Researcher: How does a binder cover a patch of aromatic and aliphatic side chains while accommodating the charged residues around it? That is the problem posed by this largely helical site on a cell wall hydrolase SleB domain-containing protein from a Prolixibacteraceae bacterium.

The target sequence is: MDGRKPLQDYAEITFMALTIWREARGESMIGKAGVAHSILNRVKHPKWWGKTVMEVLFKKWQYSSLTDPNDPQLTTWPKSDPLWRECLTVAHDVYYGLMDNPVPGSDSYHDISIPSPKWATPDMFVRQVGRLKFYNVDKDYEA

The starting 85-residue minibinder is: MSEKIKQFLKEEFGFSDEEIEELVAQVAGGQVTGDPSPVKYLLDAVSLALLVQFGMDNPEEFSEEAIKYLFSLMKKIAKYYQKLQ

Folding the sequences together gives this model.
């Protein structure tokens, strides 16, 4: 295709943006980029996570805001929230490699308000950005 | 323009000529609703992609009404993926 981007990219970008909005809309641009990059890092290591952004996002139990009927965010939509456009811009720019990865190797994160999950060991820790702690739990994938 | 989109749908999404004709007719007929069939899912996905591409290229034209329509398409697509689980 002569510089035209695939239509499927835009479906993936918008669902990345929804994920950022549901889980990180109050975070800095750096924190939002970290979430977006963690999704793409999962796609690059598909054994556990999925081969495409849509498979990664809709894999049961991984992004509860998209898959879990008990997650109250499953039914939230941005409507006229101006933060939606920020989330869309970050998703777009990360998807096309226009925004640096602030959390290299990261594939997982949690909010600091919850106790560290058992999967979140200190040797897997990458960086804290705002209220999100980022981890590389799939270190053995590359070995 | 329409020929490039048609070729893209065939190559990237595997659309048949009949599916493309049905898609064009449904898009020309207005808003898409109903059961999440393969044809309707593809129509919603194409509509979403074109809307987002247009809006990113023309940010001043990406109105609140266009964003509401985007969310309605995303709801339909999400239902499709949630049913696959």

Modeller: Every structure and binding outcome here comes from computation, not measurement. Each design is built on the running best and compared with it.

Researcher: What do the binder mutations F71->L and Y81->I do to target engagement?

Modeller: Engagement is predicted to be far weaker. In helix 4, F71 lies against target W77, P78, K79 and W84, and Y81 against target M54 and F58. The variant cannot be placed reliably, but smaller aliphatic side chains may cover those surfaces poorly.

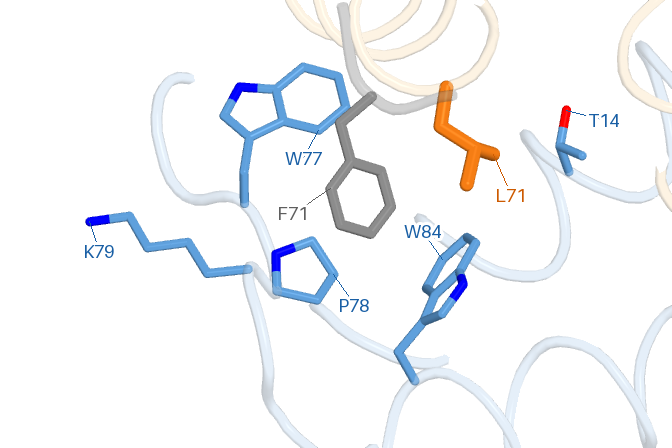
F71->L is overlaid on the earlier pose near target W77, P78 and W84, with the old side chain gray, the new orange and target residues blue. Dashes in these pictures mark polar contacts in a single prediction; the text goes by what most predictions agree on, which may be fewer bonds.

Researcher: What follows from E12->D, F62->L and Q82->L?

Modeller: Nothing: predicted binding is about the same. L82 still touches target F58, trading a hydrogen bond to the target's L66 backbone for contact with its T67. Position 62 loses its backbone bond to target R85, which binder P59 now meets. These exchanges may cancel, and the start remains the running best.

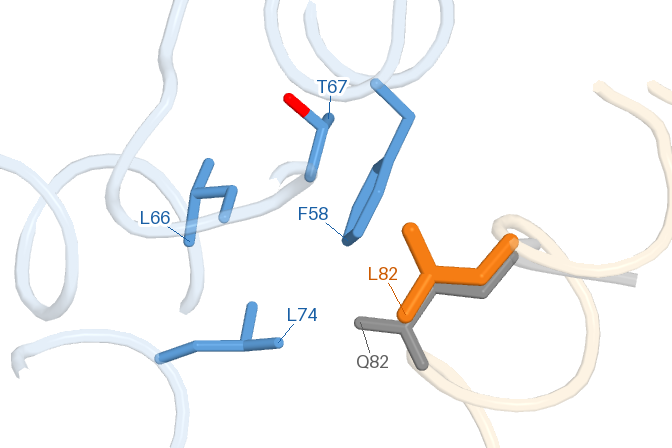
Q82->L is shown with target F58, L66 and T67.

Researcher: Would you expect F62->E with K75->Y to destabilise the complex?

Modeller: Yes, severely, in the prediction. Originally, F62's backbone bonds to target R85 and K75 rests on target W77. With no dependable model of the new complex, neither the added charge nor the bulky ring can be singled out.

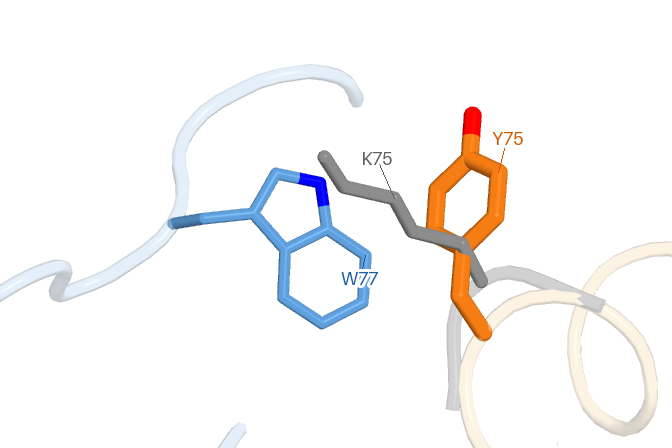
K75->Y is overlaid on the earlier pose beside target W77.

Researcher: True or false: L9->Y, L48->Q and Y81->H would cost some binding.

Modeller: True, a large loss is predicted. L9 only grazes target L7, whereas L48 covers target A11 and Y81 covers target M54 and F58. The new arrangement is uncertain, but polar replacements plausibly suit these greasy surfaces badly.

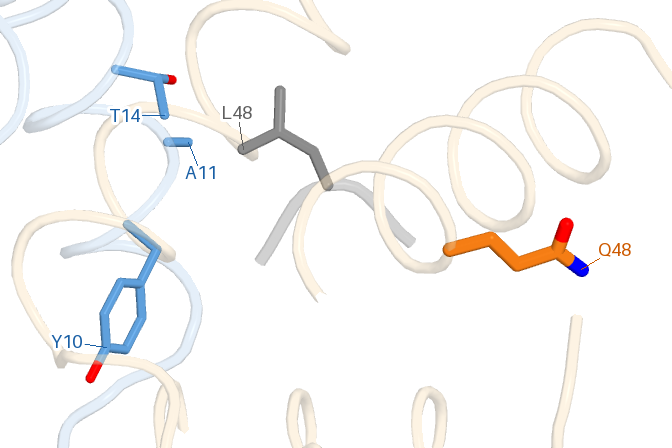
L48->Q is superimposed on the earlier pose near target Y10, A11 and T14.

Researcher: What is your prediction for Q53->A with Q85->F?

Modeller: Probably no change in computed engagement, so neither is kept. Alanine preserves position 53's contact with target Y10. At the binder's tip, F85 exchanges a hydrogen bond to the target's F58 backbone for packing against its E55 and F58, apparently an even trade.

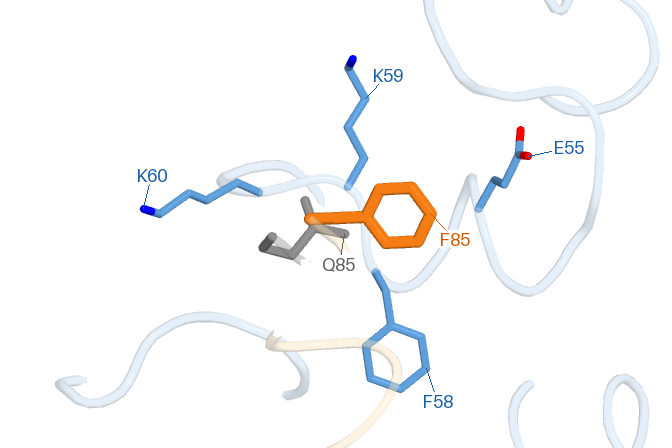
Q85->F appears beside target E55 and F58.

Researcher: Give me a verdict on M56->V, F62->V and Y81->F.

Modeller: Decline, in predicted binding. M56, in helix 3, reaches target L88 and H92, and valine may be too short. F62's backbone bonds to target R85, and Y81, against target M54 and F58, loses its hydroxyl. Without a trustworthy new pose, the cause stays open.

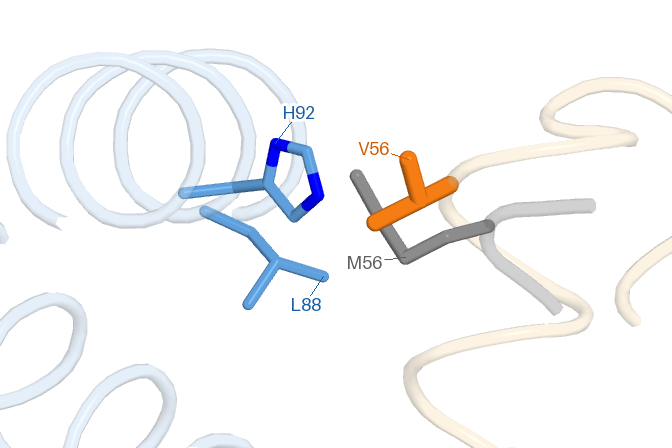
M56->V is shown with target L88 and H92.

Researcher: Would M56->L with P59->E destabilise the complex?

Modeller: Yes, it is predicted to be less stable, and its geometry is unresolved. Leucine may fit target L88 and H92 less well than methionine. P59 merely brushes target R85, but replacing proline could loosen the binder's loop.

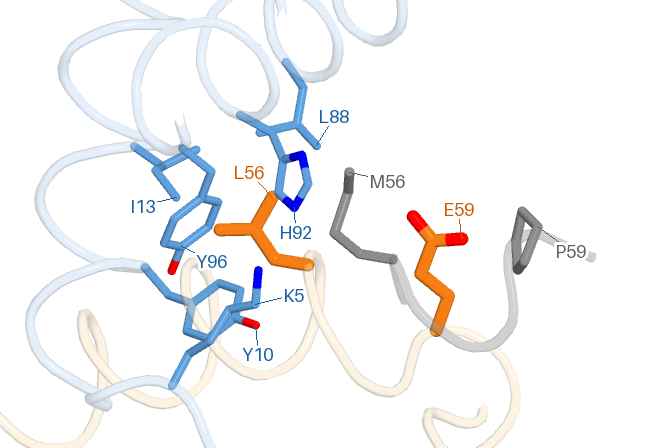
M56->L and P59->E are overlaid on the earlier pose near target Y10, L88 and H92.

Researcher: True or false: L50->A, Q53->K and I67->E would sacrifice binding.

Modeller: False; predicted binding improves, and this becomes the running best. I67 hardly reaches target K79 and R85, whereas E67 hydrogen-bonds to the target's S80 backbone, so a polar group may suit this edge. K53 retains target Y10. A50 releases target L7, while binder V46 picks up target R4 and L7. No mutation earns the credit alone.

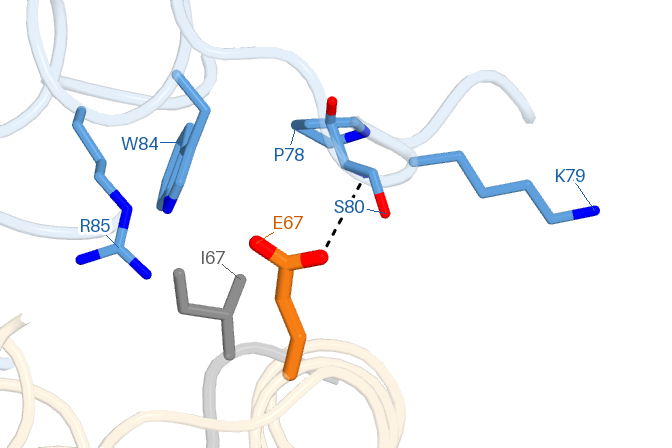
I67->E is shown near target K79, S80 and R85.

Researcher: On that background, how do A45->R and M56->I affect engagement?

Modeller: It is predicted to strengthen, and both carry forward. A45 has no lasting contact, but the longer arginine hydrogen-bonds to target Q8 and lies against target A11. I56 keeps methionine's partners, target Y10, L88 and H92. Arginine's reach may help, although several contacts with target R4 disappear and isoleucine could also contribute.

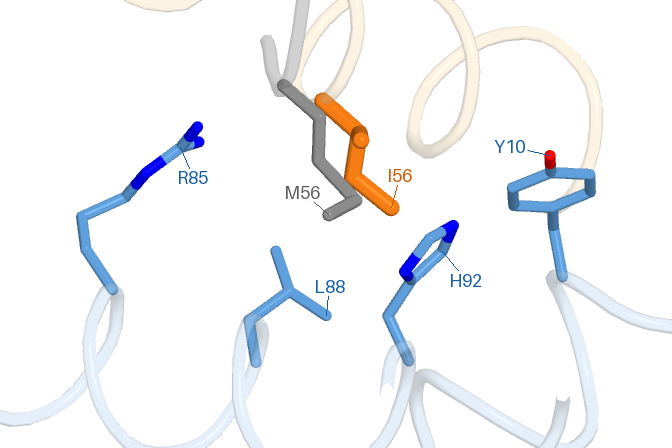
M56->I appears with target Y10, L88 and H92.

Researcher: How would you sum up R45->K, L70->F and F71->E?

Modeller: A steep predicted decline. K45 loses the bond to target Q8. F70 adds target T14 and L88 to its contacts, while E71 gives up target P78 and W84 and forms a salt bridge with target K79. The gains seemingly cannot replace the lost aromatic packing and hydrogen bond.

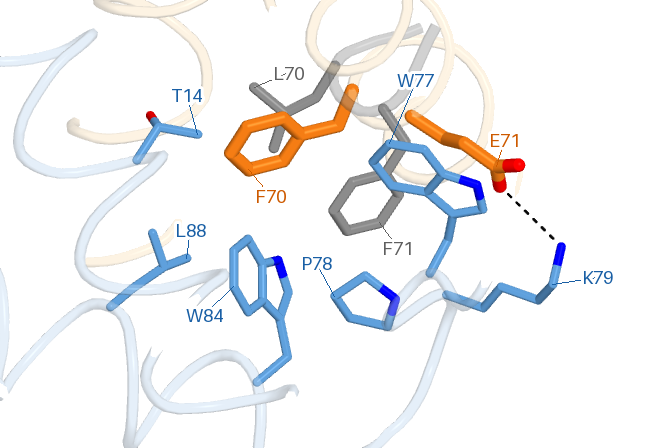
F71->E and L70->F are shown among target W77, K79, W84 and L88.

Researcher: Should K53->R, G55->A and L70->K make the complex less stable?

Modeller: Yes, far less, by prediction, with no clear placement. In the running best, K53 lies on target L7 and Y10, G55's backbone bonds to target R85, and L70 touches target W84. Burying charge at 70 or crowding at 53 could be responsible.

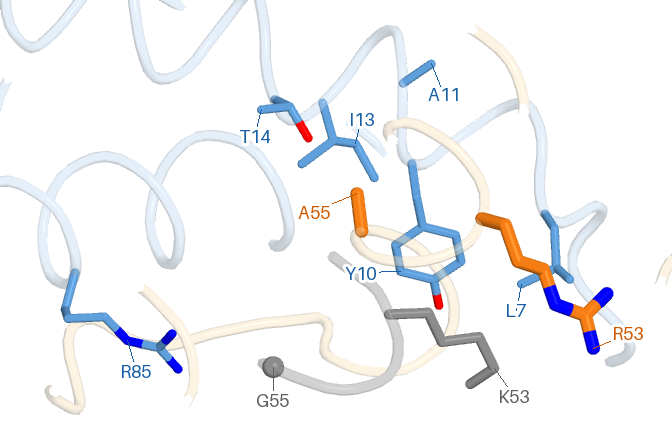
K53->R and G55->A are laid onto the earlier pose near target L7, Y10 and R85.

Researcher: True or false: V52->I with Q85->R would weaken binding.

Modeller: True, the modelled loss is large. I52 keeps target Y10 and T14 and adds target L88, while binder F13 loses target L7. Position 85 stays marginal. Extra bulk at 52 might disturb how helix 3 sits, though the contacts hardly explain so large a drop.

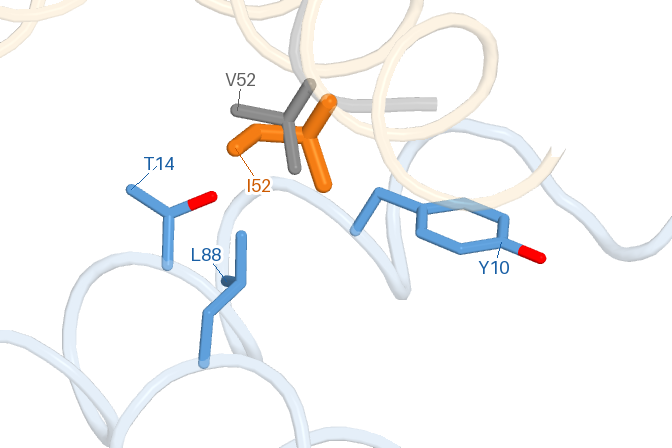
V52->I is shown against target Y10, T14 and L88.

Researcher: Predict the effect of E12->D with M74->Y.

Modeller: Much weaker engagement is expected, with no reliable pose. M74 nestles among target T14, F15, L18, W77 and W84, where a rigid tyrosine may not fit. E12->D appeared in a neutral design earlier, but E12 now forms a salt bridge with target R4 and a backbone bond with target L7, so shortening it may matter too.

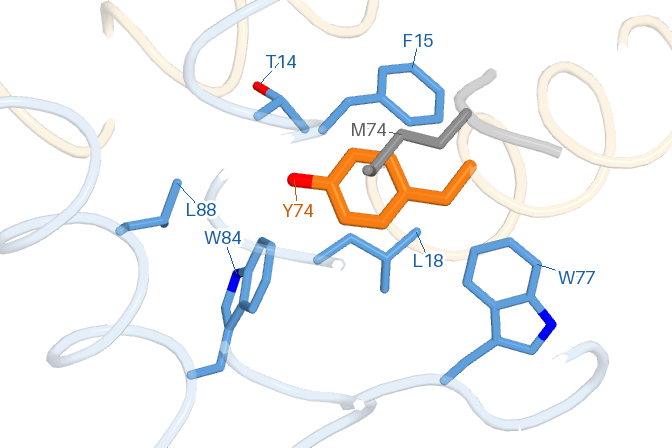
M74->Y appears among target T14, F15, L18, W77 and W84.

Researcher: What is the short verdict on E11->K with L48->F?

Modeller: Decline, and predicted to be large. L48 spans target A11, T14 and F15, but phenylalanine loses the last, suggesting a poorer fit. Position 11 loses its faint contact with target R4, which lysine could repel.

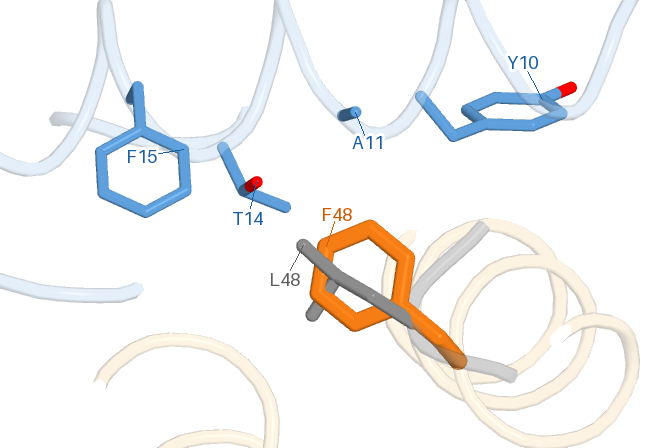
L48->F is shown with target A11, T14 and F15.

Researcher: Would you expect V52->L, P59->I and E67->D to be destabilising?

Modeller: Yes, strongly so in the model. The binder shifts: L52 leaves target Y10 and T14, and binder I56 leaves target Y10 and L88. Positions 59 and 67 contribute little contact before or after. Bulk at 52 is again a suspect, though not isolated.

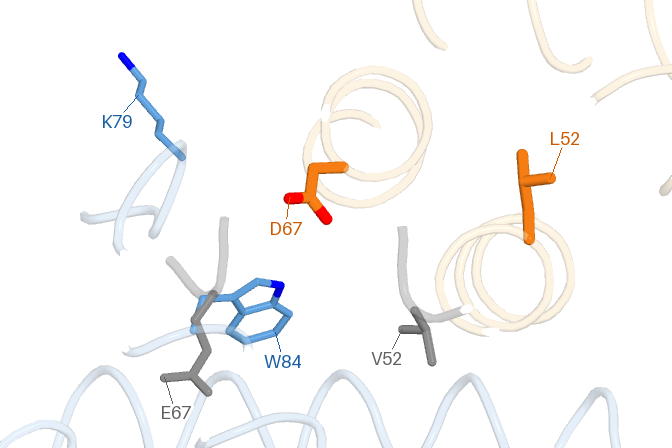
V52->L and E67->D are shown with target K79 and W84, the old binder laid onto the new pose.

Researcher: True or false: V52->G with G55->S would cost binding.

Modeller: False; predicted binding improves, making this the running best. G52 only skims target Y10 and T14, where valine packed. S55 keeps the backbone bond to target R85 and adds a side-chain hydrogen bond to it. That bond, relief of crowding, or both may explain the gain.

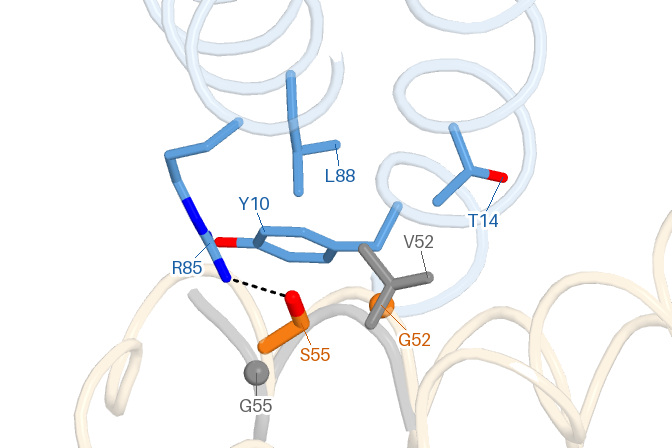
V52->G and G55->S appear with target Y10, T14 and R85.

Researcher: Which design is best overall?

Modeller: That one, predicted to bind far better than the start, with a confidently modelled interface. It carries A45->R, L50->A, V52->G, Q53->K, G55->S, M56->I and I67->E.

Its sequence is: MSEKIKQFLKEEFGFSDEEIEELVAQVAGGQVTGDPSPVKYLLDRVSLAALGKFSIDNPEEFSEEAEKYLFSLMKKIAKYYQKLQ

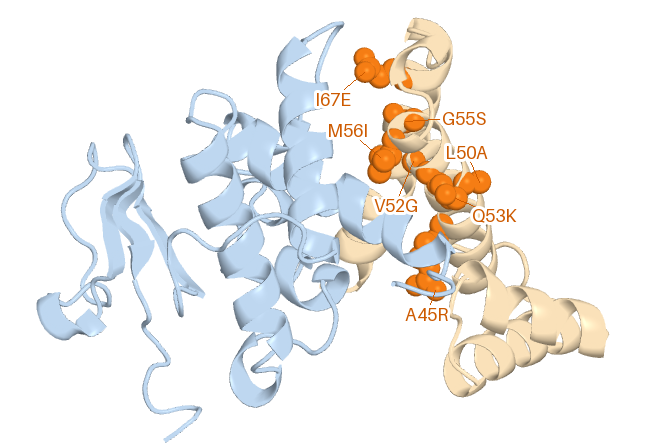
The final complex shows the target in pale blue and the binder in pale orange, with side chains that differ from the start as orange spheres.

Researcher: What does this target want from a binder?

Modeller: The predictions favor a closely fitted hydrophobic face. Binder helix 4 supplies aromatic F71 against target W77, P78 and W84, flexible M74 against target F15 and L18, and aromatic Y81 against target M54 and F58. Helix 3 supplies aliphatic L48 over target A11, T14 and F15, long-chained K53 over target L7 and Y10, and branched I56 by target L88 and H92.

Around that face, they favor polar partners: binder E11 and E12 for target R4, and serine at 55 for target R85, together with a tiny residue at 52. Binder R45 and E67 arrive in improved designs, but neither holds a steady contact in the final model.

They disfavor designs that enlarge binder position 52, put rings at 48 or 74, remove the aromatics at 71 and 81, or introduce charge at 70 or 71. Because every design combines mutations, each of these preferences remains an inference.